The target is the sulfur carrier protein ThiS from Bacillaceae: MMIHVNGCQTNVPSDVRTMEQLMHYYELQAKSMIVELNKAIVNKDKYASTSLQNGDCIEFVHFVGGG

The starting binder is a nanobody: QVQLVESGGGLVQAGDSLRLSCAASGRTFNIKYMGWFRQALGKEREFVAVIRWSNGSTYYTDSVKGRFTISRDNAKNTVYLQMNSLKPEDTAVYYCARFDKKSSSGGKVIEVYIYWGQGTQVTVSS

Predicted structure:
Amino acid sequence: MMIHVNGCQTNVPSDVRTMEQLMHYYELQAKSMIVELNKAIVNKDKYASTSLQNGDCIEFVHFVGGG
Amino acid sequence: QVQLVESGGGLVQAGDSLRLSCAASGRTFNIKYMGWFRQALGKEREFVAVIRWSNGSTYYTDSVKGRFTISRDNAKNTVYLQMNSLKPEDTAVYYCARFDKKSSSGGKVIEVYIYWGQGTQVTVSS
């Protein structure tokens, strides 16, 4: 399946079908993160029920300290 | 220099409304999100609402959905929180938060800097 992550086209295994599975594939933790699917923020409790499609644009936004 | 100036807090009764404002100063071209967090006495700071600066997409914690509305005025670099049907459990210090995209974001995550306001007290009596 072909998706875009943070503006970069990438290919993920066919068994990565949900946002939760994608985060697991990248070894990302839900803590301190905002996830966007096609410029819409995805609720944490919906990661497992959010399906991915070919051509989807995902952003994983991790919180770090400000200046 | 990033600064956040909050206003609109106060003491109200259950069922009342309040509107919080937070004006951002300094360079604003990197703003990715602005939002609100709150901290009740003896509890950890918790997420309330956030708005994506570029397109106005919003997200709310479940306990405020349908009662609170986050909005923005890009020309004034100001975020608002309209709080309706307030309950005693909404009592907290409300913090404005600004999330700036870092200039370098290689890899699989985008990192943001978080800047906090000083907080404004909201107290809801029964």

The binder's CDR3 pairs backbone to backbone with the target's C-terminal stretch, from F60 to G66. CDR1 and CDR2 cover the neighbouring target surface around I34, E36, I41 and N43. Numbering is sequential along each chain and follows no antibody scheme. Nothing here comes from an assay: structures and binding effects alike are predicted.

Does Y33→D + Y59→P + V112→Y tighten or loosen the modelled complex? Binder Y33 lies against target I34, I41 and V61 and hydrogen-bonds to E36, while Y59 meets target I41 and N43, and V112 pairs with the target strand. The complex loosens, and the starting design remains the parent, the design on which edits are made. No reliable pose emerges, though aspartate near target E36 could be repelled.

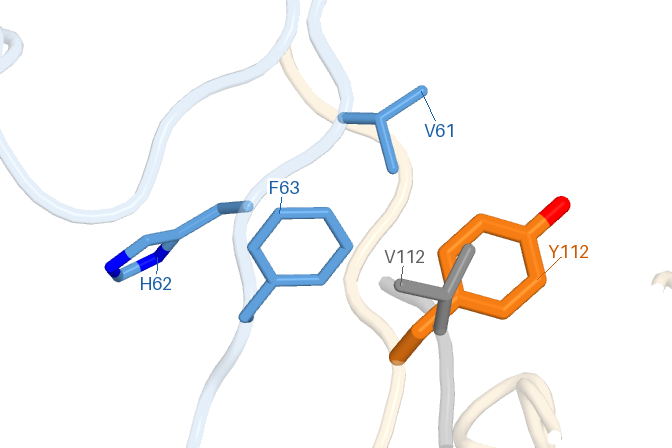
V112→Y near target V61, H62 and F63, with the old side chain gray, the new one orange and target residues blue. Only one of the repeated predictions is pictured each time, with dashes for its possible hydrogen bonds; some don't hold up in repeat predictions, and the text doesn't count them.

Is the R52→K + Y115→T variant a stronger binder? R52 forms a salt bridge with target E36, and Y115 rests on target G66 and G67. No, it is predicted to bind about as well, and the parent stays. Lysine keeps the salt bridge, while T115 makes no lasting contact, suggesting that the ring at 115 contributes little.

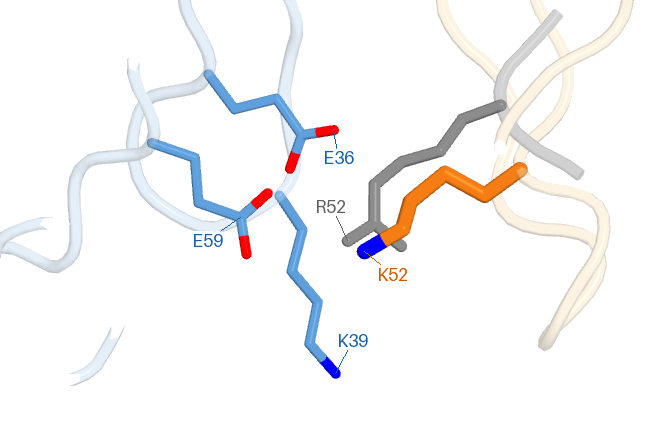
R52→K with target E36, K39 and E59.

Does Y59→N + Y113→R + I114→V leave affinity intact? Y59 hydrogen-bonds to target N43, Y113 covers target V64 to G66, and I114 touches target F63. Yes, predicted affinity is intact, though the edits are not kept. N59 preserves the hydrogen bond and V114 still meets F63, which may explain the tolerance. R113 only grazes target V64.

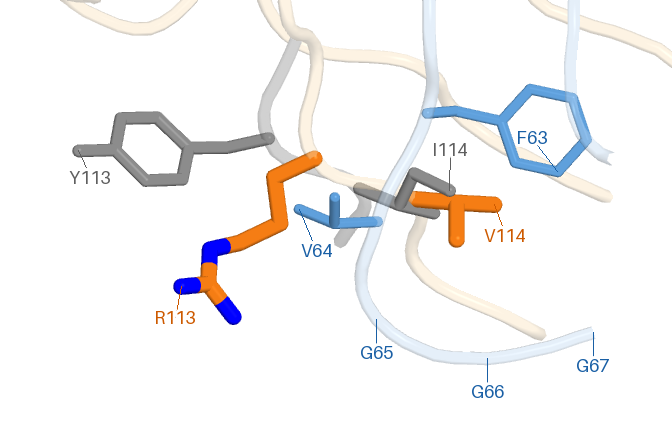
I114→V + Y113→R along target F63 to G67.

Is binding lost with Y33→I + S57→F + Y59→S? Y33 spans target I34, E36, I41 and V61, S57 skims target K39 to I41, and Y59 reaches target N43. Yes, predicted binding declines, and the parent stands. The pose is uncertain. Isoleucine cannot supply tyrosine's hydrogen bond to E36, but any of the edits could be responsible.

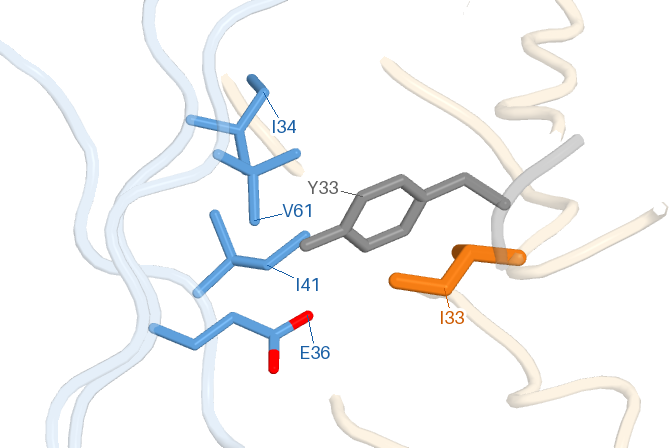
Y33→I among target I34, E36, I41 and V61.

If we make Y33→L + V109→I + Y115→R, do we lose affinity? Y33 bonds to target E36, V109 nestles against target L28, F60 and H62, and Y115 lies on the target's terminal glycines. Yes, predicted affinity falls, and the edits are dropped. The variant cannot be placed reliably. Each loss so far replaces Y33, which hints at its importance without isolating it.

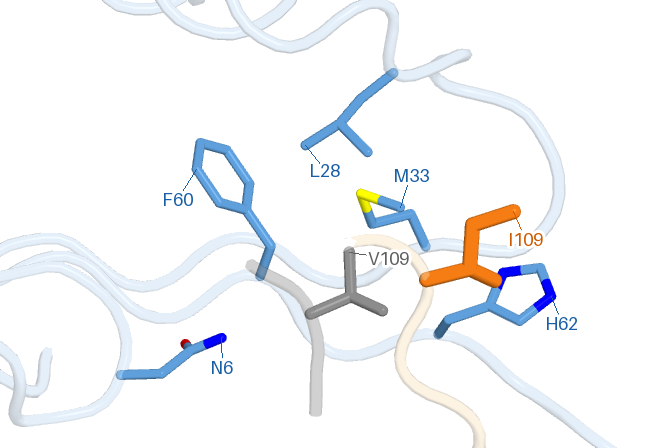
V109→I, laid onto the parent's pose, near target L28, M33, F60 and H62.

V112→A + Y113→T: good idea or bad idea for binding? V112 touches target V61 and F63, and Y113 stretches over target V64 to G66. Good idea: predicted affinity rises, and this becomes the parent. A112 keeps the backbone hydrogen bonds to target H62 and V64, T113 touches target G66, and binder E111 gains a hydrogen bond to H62. Smaller side chains may let the paired strands settle together more easily.

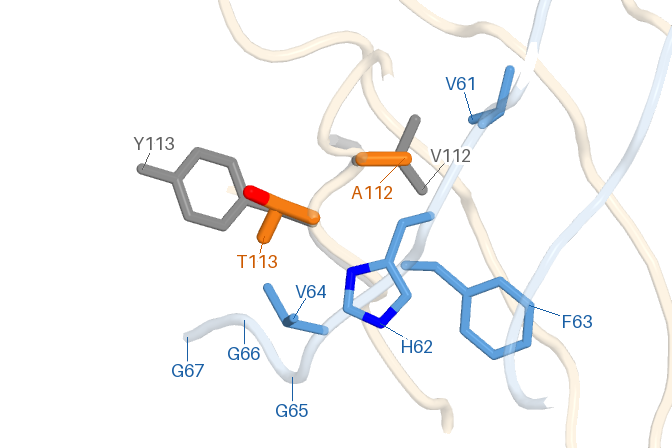
V112→A + Y113→T along target V61 to G67.

In the model, does Y59→F + V109→S tighten or loosen the complex? Y59 touches target I41 and hydrogen-bonds to N43, while V109 sits against target L28, F60 and H62. It loosens the complex, so the parent is unchanged. Without a dependable pose the cause is open, but phenylalanine lacks tyrosine's hydroxyl, and serine seems a poor match for a largely hydrophobic patch.

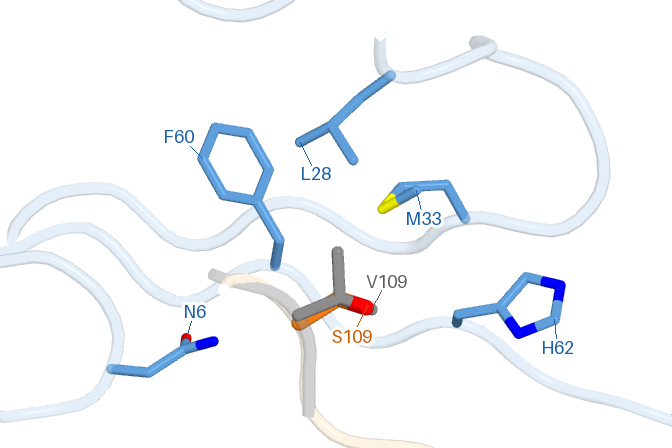
V109→S beside target L28, M33, F60 and H62.

Is the Y59→V + F99→I + K108→R variant a stronger binder? Y59 contacts target I41 and N43, F99 target I34 and F63, and K108 target N6 and Y26. Yes, it is predicted to be much stronger, and it becomes the parent. R108 keeps lysine's contacts, I99 still meets F63, and V59 touches both its neighbours without the hydrogen bond. Binder R52 now reaches I41, and the backbone of binder Y60 bonds to N43. A smaller residue at 59 may let CDR2 approach more closely, though no edit is tested alone.

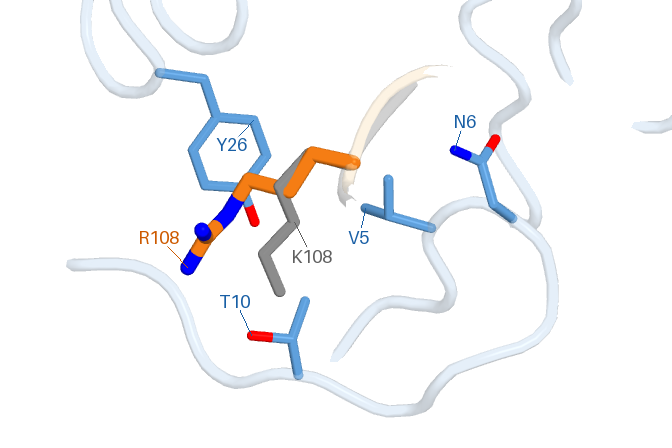
K108→R with target V5, N6, T10 and Y26.

Does V59→Y + R108→Y + A112→V leave affinity intact? V59 rests on target I41 and N43, R108 meets target N6 and Y26, and A112 pairs with target H62 and V64. No, predicted affinity drops, and the parent stays. Both tyrosines keep their positions' contacts, but V112 loses the backbone pairing, and the recent gains at binder R52 and Y60 disappear. Bulk at 59 and 112 plausibly interferes with the closer fit.

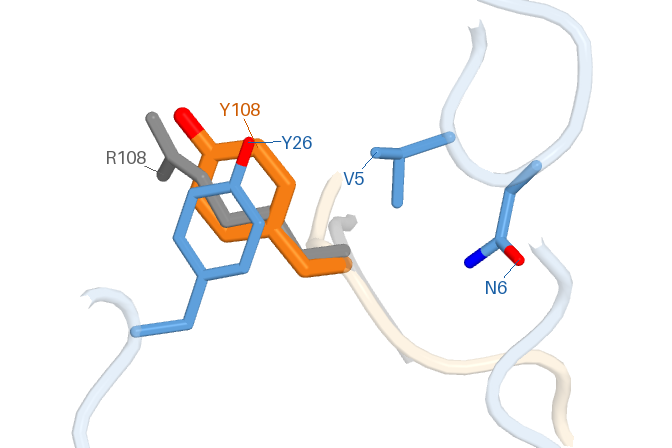
R108→Y near target V5, N6 and Y26.

Is binding lost with S57→I + E111→D + T113→Y? S57 hydrogen-bonds to the backbone of target I41, E111 bonds to target H62, and T113 touches target G66. Yes, predicted binding declines sharply, and the edits are discarded. No trustworthy pose shows why. Isoleucine has no hydroxyl to offer I41, and the shorter aspartate might not reach H62.

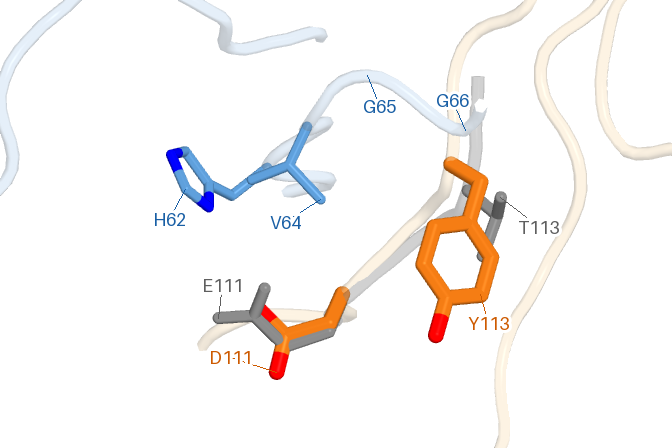
T113→Y + E111→D with target H62 and V64 to G66.

If we make T58→D + A112→F, do we lose affinity? T58 has no persistent target contact, while A112 pairs with target H62 and V64 and touches F63. Yes, predicted affinity falls steeply, and the parent holds. D58 merely brushes target I41. F112 keeps the backbone bonds but leans on target V61, and binder Y33, R52 and I110 each lose some packing. The large ring may shift the interface, although the added charge at 58 could also matter.

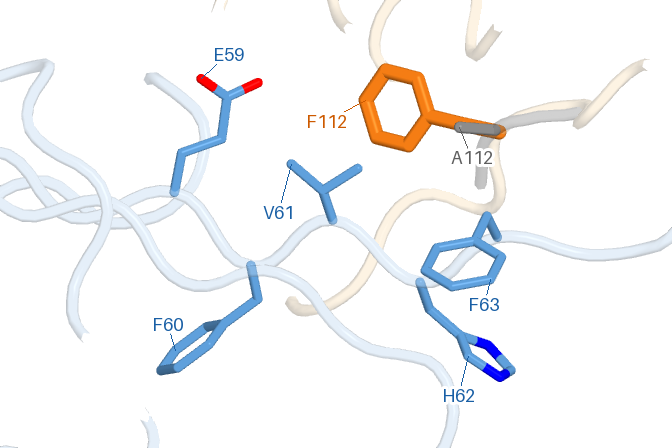
A112→F against target E59 to F63.

V59→Y + R108→V: good idea or bad idea for binding? V59 touches target I41 and N43, and R108 lies on target Y26 with its backbone bonded to N6. Bad idea: predicted binding drops, and neither edit is kept. V108 retains those contacts and adds target V5 and L28. Y59 keeps its neighbours too, but binder R52, S57 and Y60 lose contacts with I41 or N43, again suggesting that tyrosine holds CDR2 away.

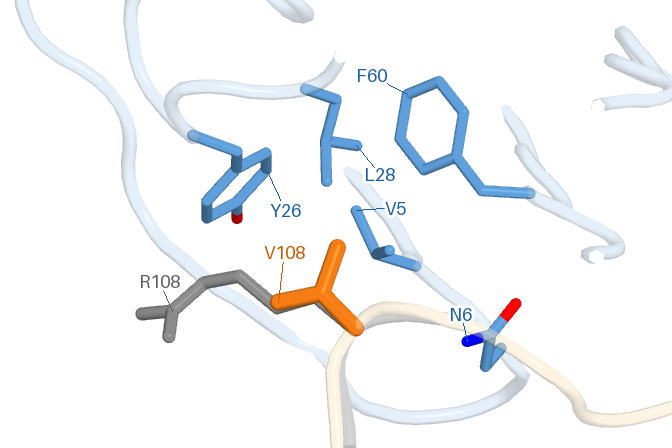
R108→V among target V5, N6, Y26 and L28.

Does N55→R + I99→V + T113→I tighten or loosen the computed complex? N55 bonds to the backbone of target K39, I99 meets target F63, and T113 meets target G66. It loosens the complex, leaving the parent in place. R55 finds no stable partner, and V99 and I113 make only glancing contact. Binder Y33 slips off target I41 and V61, and contacts gained elsewhere apparently do not compensate.

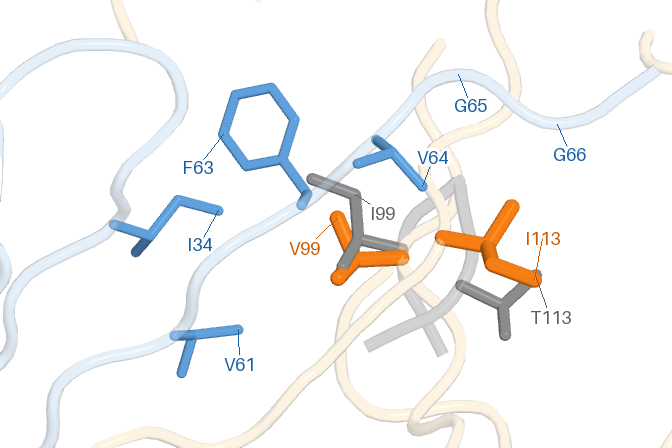
T113→I + I99→V near target I34, V61 and F63 to G66.

Is the E111→L + I114→V + Y115→F variant a stronger binder? E111 hydrogen-bonds to target H62, I114 pairs with target V64 and G66, and Y115 rests on G66. No, it is expected to bind about as well, and the parent stays. L111 lies against H62, perhaps offsetting the lost hydrogen bond, while the conservative V114 and F115 reproduce the old contacts.

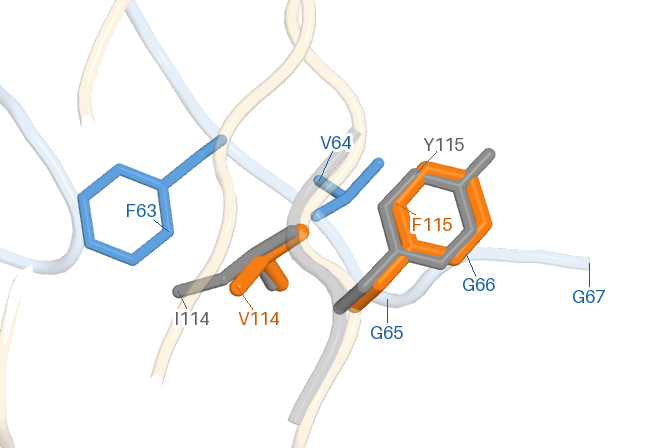
I114→V + Y115→F beside target F63 to G67.

Does R108→I + I110→T + A112→V leave affinity intact? All three old residues make backbone hydrogen bonds: R108 to target N6, I110 to target F60 and H62, and A112 to target H62 and V64. No, predicted affinity drops, and the edits are set aside. T110 adds hydrogen bonds to target N6 and E59, but of those backbone bonds only the one to F60 survives. Frayed strand pairing is a likely cause.

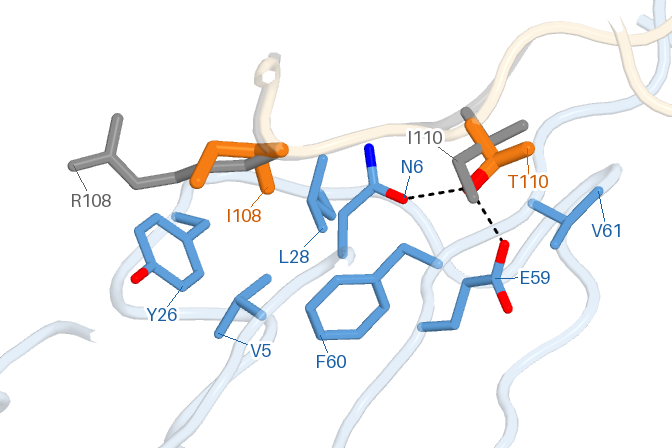
I110→T + R108→I with target N6, Y26, L28 and E59 to V61.

Is binding lost with F29→S + V59→A + I110→N? F29 makes no lasting target contact, V59 touches target I41 and N43, and I110 lies against target N6, E59 and V61. No, predicted binding improves, and this becomes the parent. N110 hydrogen-bonds to E59 while keeping its backbone pairing. A59 retains its contacts, binder V50 reaches I41, and binder V109 gains target M33. A polar match at 110 and less bulk at 59 may both help; S29 still has no steady contact that would explain a role.

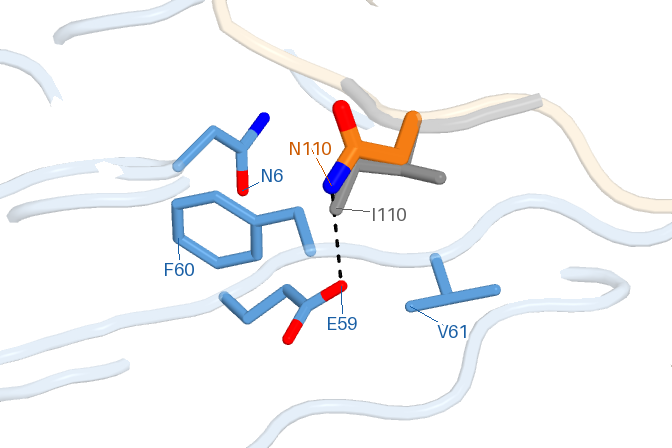
I110→N near target N6, E59, F60 and V61.

If we make S57→H + T58→Q + V109→P, do we lose affinity? S57 bonds to the backbone of target I41, T58 grazes that residue, and V109 sits among target L28, M33, F60 and H62. Yes, predicted affinity falls a long way, and the parent remains. H57 keeps the bond and Q58 has no steady partner. P109 loses M33 and H62, and binder G107 loses its backbone bond to target N6, so proline may distort this part of CDR3. The salt bridge from binder K65 to target D45 also goes.

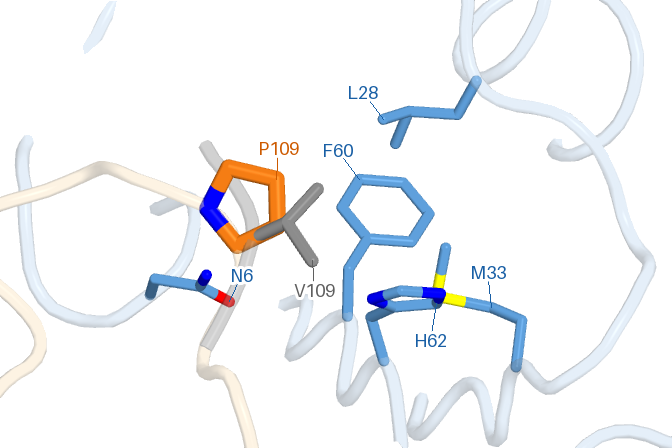
V109→P with target N6, L28, M33, F60 and H62.

The best design carries F29→S + Y59→A + F99→I + K108→R + I110→N + V112→A + Y113→T. It has a confidently modelled interface and is predicted to bind far better than the start: QVQLVESGGGLVQAGDSLRLSCAASGRTSNIKYMGWFRQALGKEREFVAVIRWSNGSTAYTDSVKGRFTISRDNAKNTVYLQMNSLKPEDTAVYYCARIDKKSSSGGRVNEATIYWGQGTQVTVSS

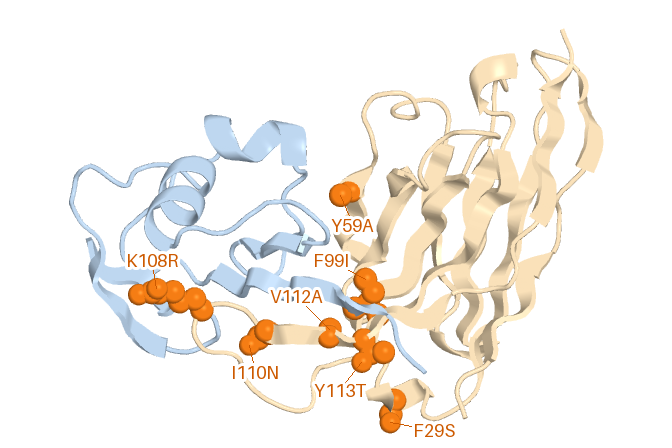
The final complex, with the target pale blue, the binder pale orange and side chains that differ from the start as orange spheres.

What does this target want from a binder? The predictions favor a CDR3 whose backbone at 110, 112 and 114 pairs with target F60, H62, V64 and G66. Along it, they favor valine at 109 for the patch around target L28 and F60, asparagine at 110 facing target E59, alanine at 112 and threonine at 113. Hydrophobic side chains at 99 and 114 cover target F63, while 111 and 115 tolerate some change.

On the neighbouring surface, they favor binder Y33 across target I34, E36, I41 and V61, a positive charge at 52 for E36, hydrogen-bonding side chains at 55 and 57, and a small residue at 59 beside target I41 and N43. They disfavor bulk at 112, serine or proline at 109, replacing Y33, and restoring tyrosine at 59. Because every trial combines edits, each preference is an inference from the overall pattern.